# A nanobody interface on the delta subunit of bacterial ATP synthase

This site on the delta subunit of bacterial ATP synthase posed a problem of mixed chemistry. Its helices presented a cluster of carboxylates beside a largely hydrophobic surface edged with polar groups. A binder had to cover both while making up for the water it displaced from charged side chains.

Target sequence: MKHKLRPKELTMALFSVSEKNQVLEEVRNALLSLSGLASTNSYFRLFFQSKKIAVDQKVDILNKLLGDQGHPLVNELVSYLNTSTALSDLKIISKLFDTMFKDNKNILSVHGTVAQNMTESEIESLRSSLGQLLGREMDITIDIDPSLIGGIKLRIDNTFLDASIQNQLQSLHSKLLQT

Starting nanobody (VHH), 126 residues: DVQLVESGGGLVQAGGSLRLSCAASGFTSSVGADYWGRQAPGKGREWVSGIRTKSGSVAYASSVKGRFTISRDNAKNTLYLQMNNLKPEDTALYYCVKLGSPLYLDPDNDLFQLYWGQGTQVTVSS

Predicted complex (target, then binder):
């Protein structure tokens, strides 16, 4: 009888084998692609949750559907999911893997709020400026809040943050408040 | 003890063909997949094509679909990649990978095993 692994255990095992084999980025990108389909495509959700499709057939279909946007480790992981909870499990796995990846790569997560949508060029300019200021690679997400008077609100979240980075952020915050 | 040895690389003119082989030894039966990857100088790894062990189902990266054909000879335990209509952008180190699964899942053990060949160079001149 197979031992059933919880989403956290599956994620830790996937991360371990991916790190050992230096395929963390490929596996992360494949998880993002798969979870993206799960969140945006109702036909994919019906397929993924179907009890009428054998699990091995689901893996075959994922290999063909995703191609180079997938990864064999991620596709085979689907065979370990309970069909009834597969969508919620995938969401948990994808989020936890992404957090572990960013901690491993020392990437800071930045959440920006703006009154109007930013162009891709403007987002890249912000990423570059923050990266230079903080000495770290940035993963930026932008939300729109029309009630904002102007400018941009930034919130920086990272579970791996050393004292040097915290001091730089505190100093920047203090300078902004004084002006 | 699993060993993977690639062969069949070389220098070829654009439009030409090559056939890569990956001979595996010491492999034991498990659920998994075989695939070809490639890495061009200064670039990251790129998955090229895979074949699943159980079903024989094949898949291709969009950049090679219609030009490359993956196949497997189970009697010889050998994976093949037939590459036709080669382009300069196909220049890379080509390597095979076998993905095996353990028969028993344990949180303290690896869920999957990956076995890597050392690669064979393919160079496509313009």
């Amino acid at each position: 009888m197979k031992h059933k692994l919880r989403p956290k255990e599956l994620t830790m095992a996937l991360f371990s084998v991916s790190e050992k084999n230096q395929v963390l980025e490929e596996v992360r990108n494949a998880l993002l692609s798969l979870s993206g389909l799960a969140s945006t495509n109702s036909y994919f959700r019906l397929f993924f949750q179907s009890k009428k499709i054998a699990v091995d057939q689901k893996v075959d279909i994922l290999n063909k559907l995703l191609g180079d946007q997938g990864h064999p480790l991620v596709n085979e992981l689907v065979s370990y999911l309970n069909t009834s909870t597969a969508l919620s499990d995938l969401k948990i796995i994808s989020k936890l893997f992404d957090t572990m990846f960013k901690d491993n790569k020392n990437i800071l997560s930045v959440h920006g709020t703006v009154a109007q949508n930013m162009t891709e060029s403007e987002i890249e300019s912000l990423r570059s400026s923050l990266g230079q200021l903080l000495g770290r690679e940035m993963d930026i997400t932008i939300d729109i809040d029309p009630s904002l008077i102007g400018g941009i609100k930034l919130r920086i979240d990272n579970t791996f943050l050393d004292a040097s980075i915290q001091n730089q952020l505190q100093s920047l915050h203090s300078k902004l408040l004084q002006t | 003890d699993v060993q993977l040895v690639e062969s069949g690389g070389g220098l070829v003119q654009a439009g030409g063909s090559l056939r890569l082989s990956c001979a595996a030894s010491g492999f034991t039966s498990s659920v998994g997949a075989d695939y070809w990857g490639r890495q061009a100088p200064g670039k990251g790894r790129e998955w090229v094509s895979g074949i699943r062990t159980k079903s024989g189902s094949v898949a291709y990266a969009s950049s090679v679909k219609g030009r490359f054909t993956i196949s497997r000879d189970n009697a010889k335990n050998t994976l093949y990649l037939q590459m036709n209509n080669l382009k300069p952008e196909d220049t890379a180190l080509y390597y095979c990978v076998k993905l095996g699964s353990p028969l028993y899942l344990d949180p303290d053990n690896d869920l999957f095993q990956l076995y890597w060949g050392q690669g064979t160079q393919v160079t496509v001149s313009s």

Residues were numbered sequentially along each chain, without an antibody numbering scheme. All structures were computed rather than measured, and each outcome came from comparing predicted interfaces. A script chose the mutations, all in the binder, and built each candidate on the incumbent, the best design up to that point.

In the starting model, the binder's CDR2 loop faced the target's acidic patch of Asp56, Asp60 and Glu76. CDR3 lay across target Ala13, Leu73 and Tyr80, while framework tryptophans touched the region around target Pro72 and Asn21.

## The CDR1 edge

Candidate 1 changed serine 29 to proline and ranked better than the starting design. Neither residue made steady contact with the target, and elsewhere binder Arg52 stopped packing against target Asn63, so the contacts did not explain the gain. Proline restricts backbone rotation and may have steadied CDR1. This candidate became the incumbent.

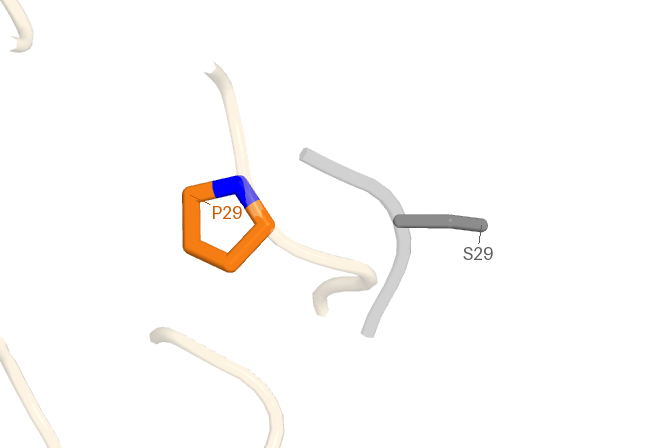
Serine 29 to proline, with the old binder laid onto the new pose; close-ups show old side chains in gray, new ones in orange and target residues in blue, though none lay near enough to draw here. Dashes in these pictures mark polar contacts in a single prediction; the text goes by what most predictions agree on, which may be fewer bonds.

## The acidic patch and the surface around target Tyr80

Candidate 2 combined lysine 54 to arginine, serine 57 to leucine, valine 58 to threonine and aspartate 110 to asparagine. It ranked far worse, and no reliable binding arrangement emerged. Binder Asp110 had formed a salt bridge with target Lys20, which neutral asparagine could not reproduce. Ser57 had rested against target Asp60, a potentially awkward neighbor for a bulky hydrocarbon, whereas Lys54 and Val58 had only grazed target Asp56 and Lys64. No single mutation could be blamed.

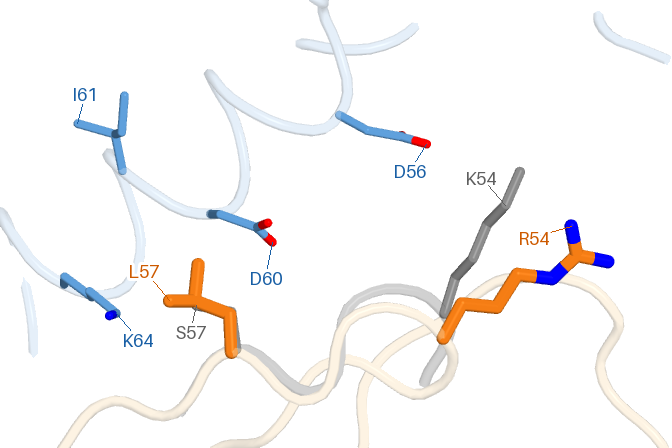
Serine 57 to leucine and lysine 54 to arginine, overlaid on the earlier pose beside target Asp56, Asp60, Ile61 and Lys64.

Tyrosine 104 to proline, aspartate 108 to serine and leucine 111 to isoleucine made candidate 3 a much poorer predicted binder. Its position on the target was uncertain. Of the original residues, only Leu111 had made steady contact, against target Ala13 and Tyr80. Isoleucine's different shape could have disturbed that fit, or the other mutations could have reshaped CDR3.

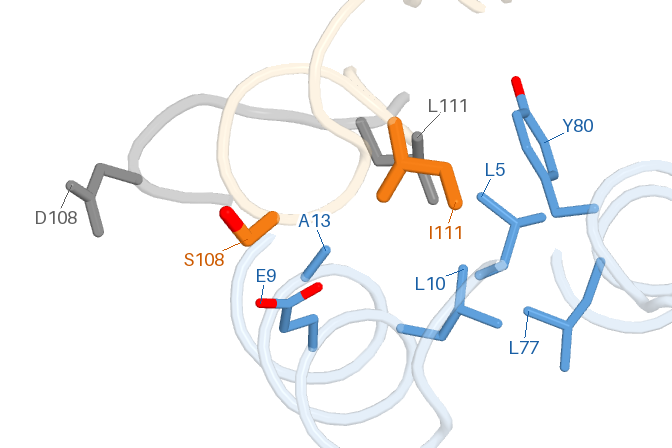
Leucine 111 to isoleucine and aspartate 108 to serine, near target Leu5, Glu9, Leu10, Ala13, Leu77 and Tyr80.

Candidate 4 carried glycine 32 to proline, serine 55 to proline, leucine 103 to valine and leucine 111 to phenylalanine, and ranked far below the incumbent. It could not be placed with confidence. Proline lacked the hydroxyl that had suited Ser55 to hydrogen bonding with target Asp60, and phenylalanine may have crowded target Ala13 and Tyr80. Gly32 had only brushed target Glu76, and Leu103 had no stable contact.

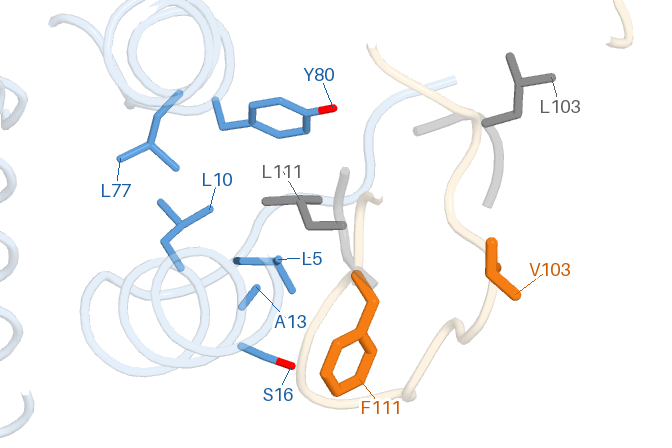
Leucine 111 to phenylalanine and leucine 103 to valine, overlaid on the earlier pose with target Leu5, Leu10, Ala13, Ser16, Leu77 and Tyr80.

With serine 57 to alanine, asparagine 109 to proline and leucine 111 to isoleucine, candidate 5 also ranked far worse. Its modelled complex was unreliable. Alanine removed a hydroxyl beside target Asp60. Asn109 had made no lasting contact, but a proline there might have redirected the backbone leading into binder residues 110 and 111.

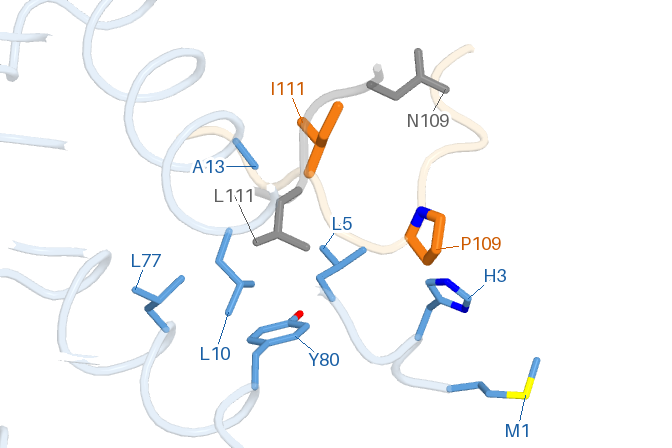
Leucine 111 to isoleucine and asparagine 109 to proline, overlaid on the earlier pose near target His3, Leu5, Ala13 and Tyr80.

In candidate 6, arginine 52 to serine, serine 55 to asparagine and alanine 59 to valine produced a far poorer predicted binder, without a dependable pose. Arg52 had formed salt bridges with target Asp56, Asp60 and Glu76, hydrogen bonded to the Asp56 backbone and packed against Val59. Its long, positively charged side chain could serve several carboxylates at once, which serine could not. That loss was a plausible cause, although the other mutations also altered the hydrogen bond donor to target Asp60 and added bulk against target Asn63 and Lys64.

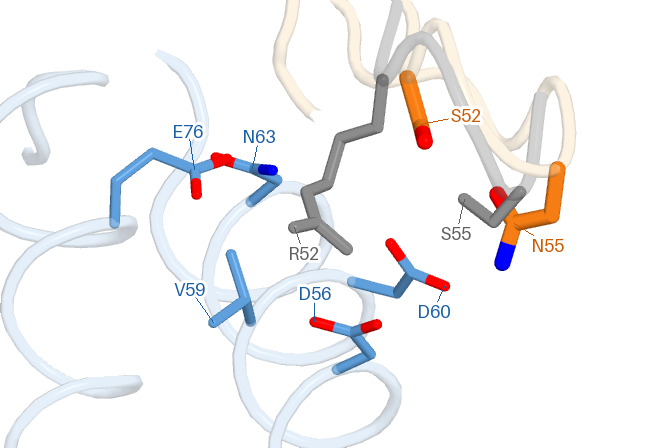
Arginine 52 to serine and serine 55 to asparagine, overlaid on the earlier pose with target Asp56, Val59, Asp60, Asn63 and Glu76.

Candidate 7 carried leucine 111 to isoleucine alone and ranked far worse. Leucine had packed against target Ala13 and Tyr80; isoleucine kept Ala13 and touched Leu5 but lost Tyr80. The two side chains are isomers, with isoleucine branching closer to the backbone, so shape probably mattered more than hydrophobicity in this version of the loop. The mutation could have accounted for the outcomes of candidates 3 and 5, though their other mutations were not thereby shown to be harmless.

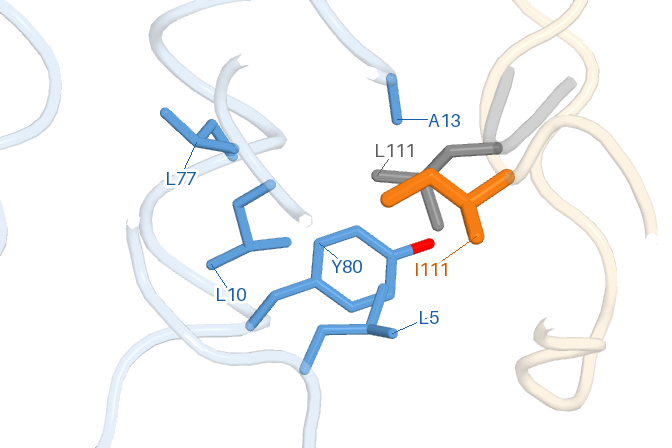
Leucine 111 to isoleucine among target Leu5, Leu10, Ala13, Leu77 and Tyr80.

## The contacts around target Pro72, Leu73 and Glu76

Candidate 8 introduced arginine 52 to leucine, leucine 99 to tyrosine, leucine 105 to phenylalanine and aspartate 110 to glutamate. Its rank was far worse, and its placement was unresolved. Leucine offered the acidic patch neither charge nor a side-chain hydrogen bond. Aromatic rings replaced Leu99, which had fitted against target Pro72, Leu73 and Glu76, and Leu105, which had touched target Tyr80. Glutamate preserved the charge facing target Lys20 but lengthened its reach.

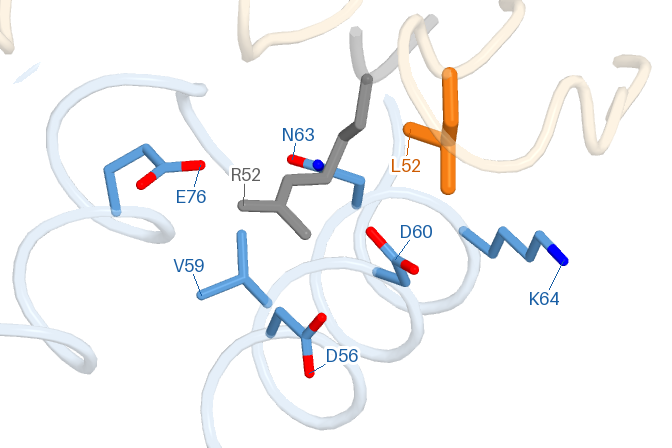
Arginine 52 to leucine, with target Asp56, Val59, Asp60, Asn63, Lys64 and Glu76.

Glycine 32 to tyrosine, alanine 59 to glycine, leucine 105 to phenylalanine and phenylalanine 112 to methionine left candidate 9 a much poorer predicted binder. No trustworthy complex was obtained. Phe112 had spanned target Val17, Leu73, Glu76, Leu77 and Tyr80, a mostly hydrophobic surface that flexible methionine may have filled less well than a flat ring. Glycine also removed the methyl group facing target Asn63 and Lys64, while the new rings added bulk near target Glu76 and Tyr80.

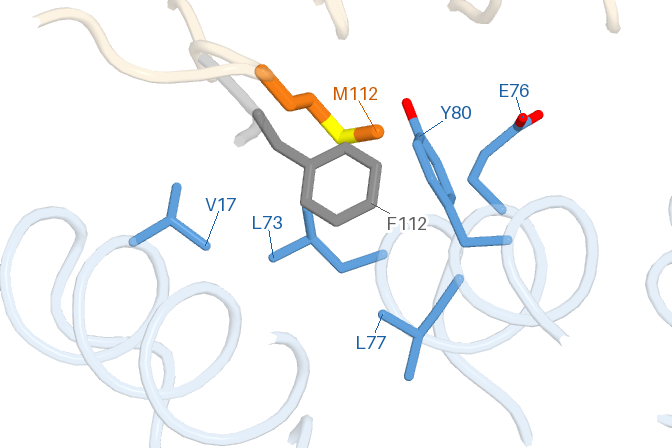
Phenylalanine 112 to methionine, overlaid on the earlier pose among target Val17, Leu73, Glu76, Leu77 and Tyr80.

Candidate 10, with tyrosine 35 to phenylalanine, arginine 52 to isoleucine and leucine 99 to isoleucine, ranked far worse and had no convincing pose. Tyr35 and Leu99 had both rested on target Pro72, and their replacements kept a similar size and nonpolar surface. Losing the charge of Arg52 was the larger chemical change, although candidate 7 had shown that even an isomer could be costly.

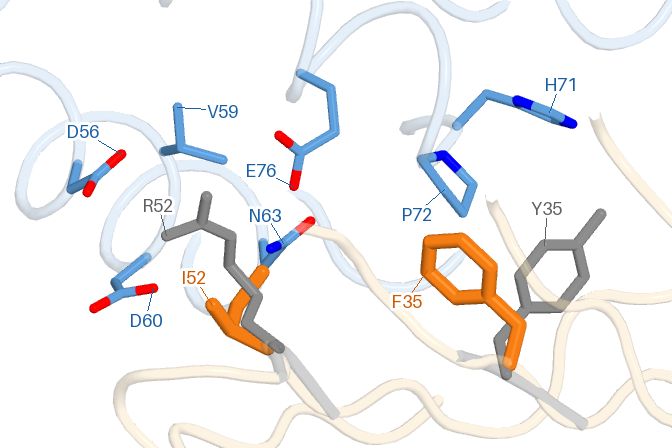
Arginine 52 to isoleucine and tyrosine 35 to phenylalanine, overlaid on the earlier pose near target Asp56, Asp60, Pro72 and Glu76.

Candidate 11 joined arginine 52 to serine with proline 107 to valine, aspartate 110 to glutamate and leucine 114 to isoleucine. It too was a far poorer predicted binder, of uncertain orientation. Besides removing the arginine's salt bridges, it altered the partner of target Lys20 and the side chain lying on target Asn21 and Leu73. Pro107 had only skimmed target Leu5 and Glu9.

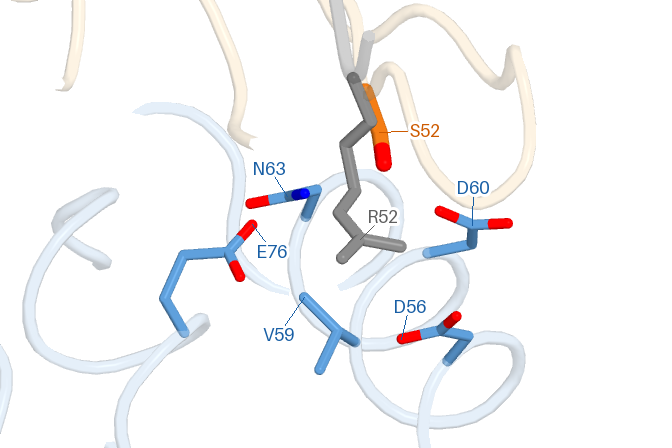
Arginine 52 to serine, overlaid on the earlier pose with target Asp56, Val59, Asp60, Asn63 and Glu76.

Alanine 33 to histidine, arginine 52 to serine and leucine 103 to tyrosine ranked candidate 12 far worse, again without a credible placement. Ala33 had been only marginally in contact with target Glu76, and Leu103 had no steady partner. With little else changed directly at the interface, this result strengthened the inference that Arg52 anchored the complex, though it did not isolate that residue.

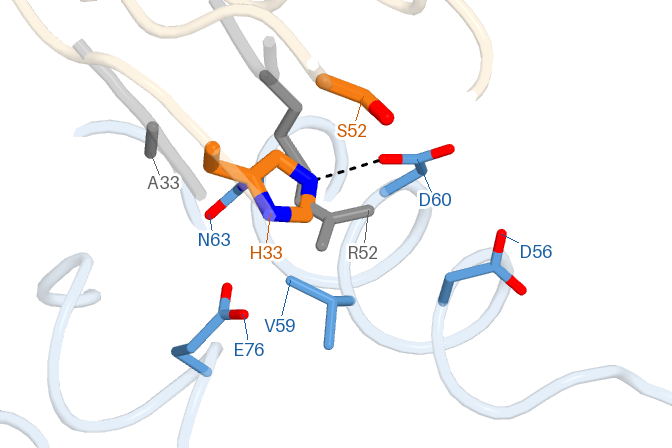
Arginine 52 to serine and alanine 33 to histidine, near target Asp56, Val59, Asp60, Asn63 and Glu76.

## The borders at target Asp60, Ser79 and Asn21

Candidate 13 combined lysine 54 to serine, serine 55 to threonine and valine 58 to isoleucine, and ranked better. Thr55 kept the hydrogen bond to target Asp60 and added packing against Asp56 and Asp60, as might be expected from retaining a hydroxyl while gaining a methyl group. Binder residues 54 and 58 still only grazed target Asp56 and Lys64. Elsewhere, binder Leu105 lost contact with target Tyr80, and binder Glu46 approached the like-charged target Asp68. Threonine offered the likeliest explanation but was not tested alone. All three mutations passed into the new incumbent.

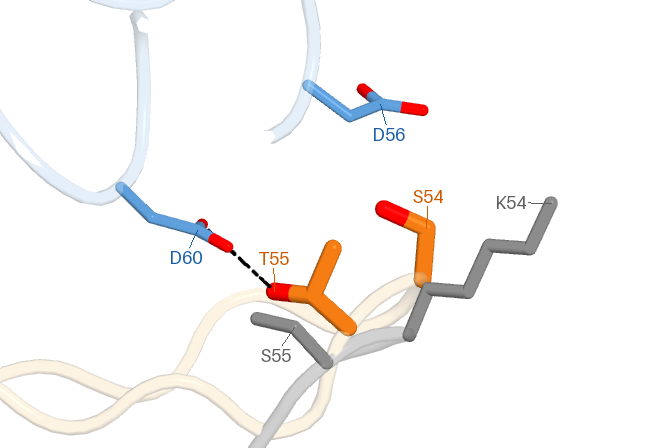
Serine 55 to threonine and lysine 54 to serine, beside target Asp56 and Asp60.

Glycine 32 to leucine, glycine 100 to alanine, serine 101 to arginine and leucine 111 to isoleucine made candidate 14 a better predicted binder. Leu32 packed against target Glu76, which glycine had scarcely reached, while residue 100 remained without steady contact. Ser101 had hydrogen bonded to target Tyr80, and Arg101 bonded to Ser79 instead. Leu111 had by then been touching target Leu5, Ala13 and Tyr80; Ile111 packed against Leu10, Ala13, Leu14 and Tyr80 and formed a backbone hydrogen bond with Tyr80.

The framework contacts shifted too. Binder Arg45 gave up a salt bridge with target Glu26 and a hydrogen bond to the Gln22 backbone, gaining backbone-mediated bonds with Asn21 and Glu26 and packing on Val23. Binder Phe112 lost target Val17. Because isoleucine 111 had been so costly alone, the accompanying or inherited mutations probably let CDR3 sit differently. All four mutations were carried forward, with none individually credited.

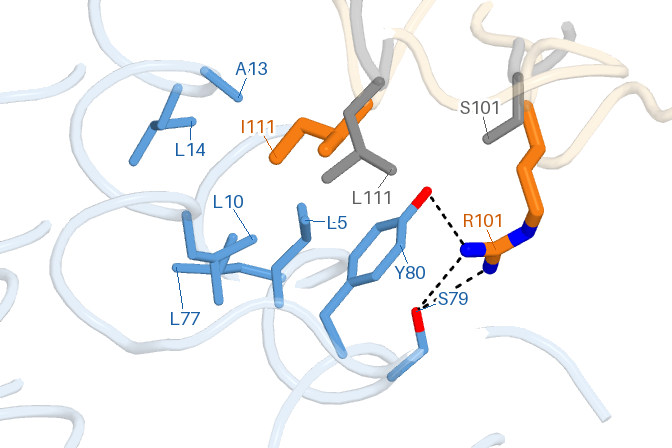
Leucine 111 to isoleucine and serine 101 to arginine, with target Leu5, Leu10, Ala13, Leu14, Leu77, Ser79 and Tyr80.

Candidate 15 changed leucine 114 to tyrosine and ranked worse. Tyrosine kept leucine's contact with target Asn21 and also reached Leu73. However, binder Trp116 stopped packing on target Asn21, and binder Arg45 lost target Val23 while regaining its bond to the Gln22 backbone. The larger ring may have displaced its neighbors at a cost exceeding its own gain, and it was not retained.

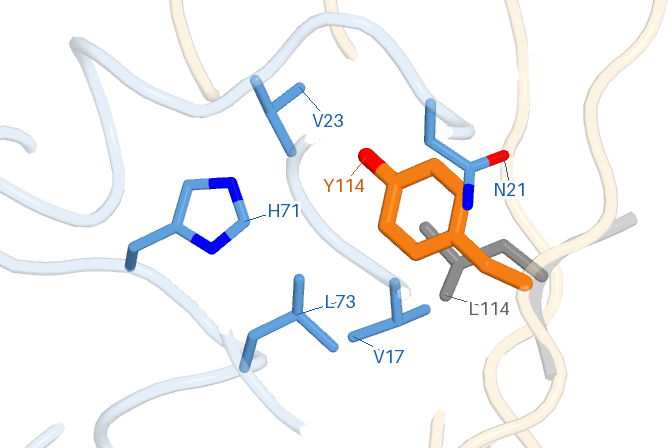
Leucine 114 to tyrosine, near target Val17, Asn21, Val23, His71 and Leu73.

## The whole complex

Candidate 14 was the best design overall. It ranked far better than the starting nanobody and had a confidently predicted interface. It differed from the start at Pro29, Leu32, Ser54, Thr55, Ile58, Ala100, Arg101 and Ile111.

Final sequence: DVQLVESGGGLVQAGGSLRLSCAASGFTPSVLADYWGRQAPGKGREWVSGIRTSTGSIAYASSVKGRFTISRDNAKNTLYLQMNNLKPEDTALYYCVKLARPLYLDPDNDIFQLYWGQGTQVTVSS

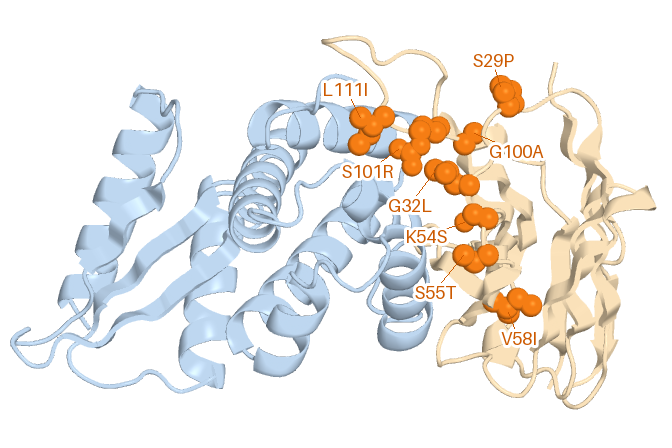
The final complex, with the target in pale blue, the binder in pale orange and side chains differing from the start as orange spheres.

## What the target wants from a binder

At the acidic patch, the predictions favored a long cation supported by small hydroxyl side chains. In the final model, binder Arg52 paired with target Asp56, Asp60 and Glu76, while Ser54 and Thr55 hydrogen bonded to Asp56 and Asp60, respectively. Elsewhere, binder Asp110 paired with target Lys20, and Arg101 bonded to target Ser79.

The hydrophobic surface was best served by closely fitted nonpolar side chains: binder Ile111 against target Leu10, Ala13, Leu14 and Tyr80, Phe112 against Leu73 and Tyr80, and Leu99, Tyr35 and Trp47 around Pro72. Binder Leu32 covered target Glu76, and Arg45, Leu114 and Trp116 met the target at Asn21. Many of these assignments rested on modelled contacts, since the residues were never varied alone.

The predictions argued against removing the charge at binder position 52, although every such candidate carried other mutations, and against the bulk of tyrosine at position 114. They also cautioned against treating leucine and isoleucine as interchangeable: position 111 appeared to need an aliphatic side chain matched to its loop, and isoleucine was favored only when the surrounding residues had also changed.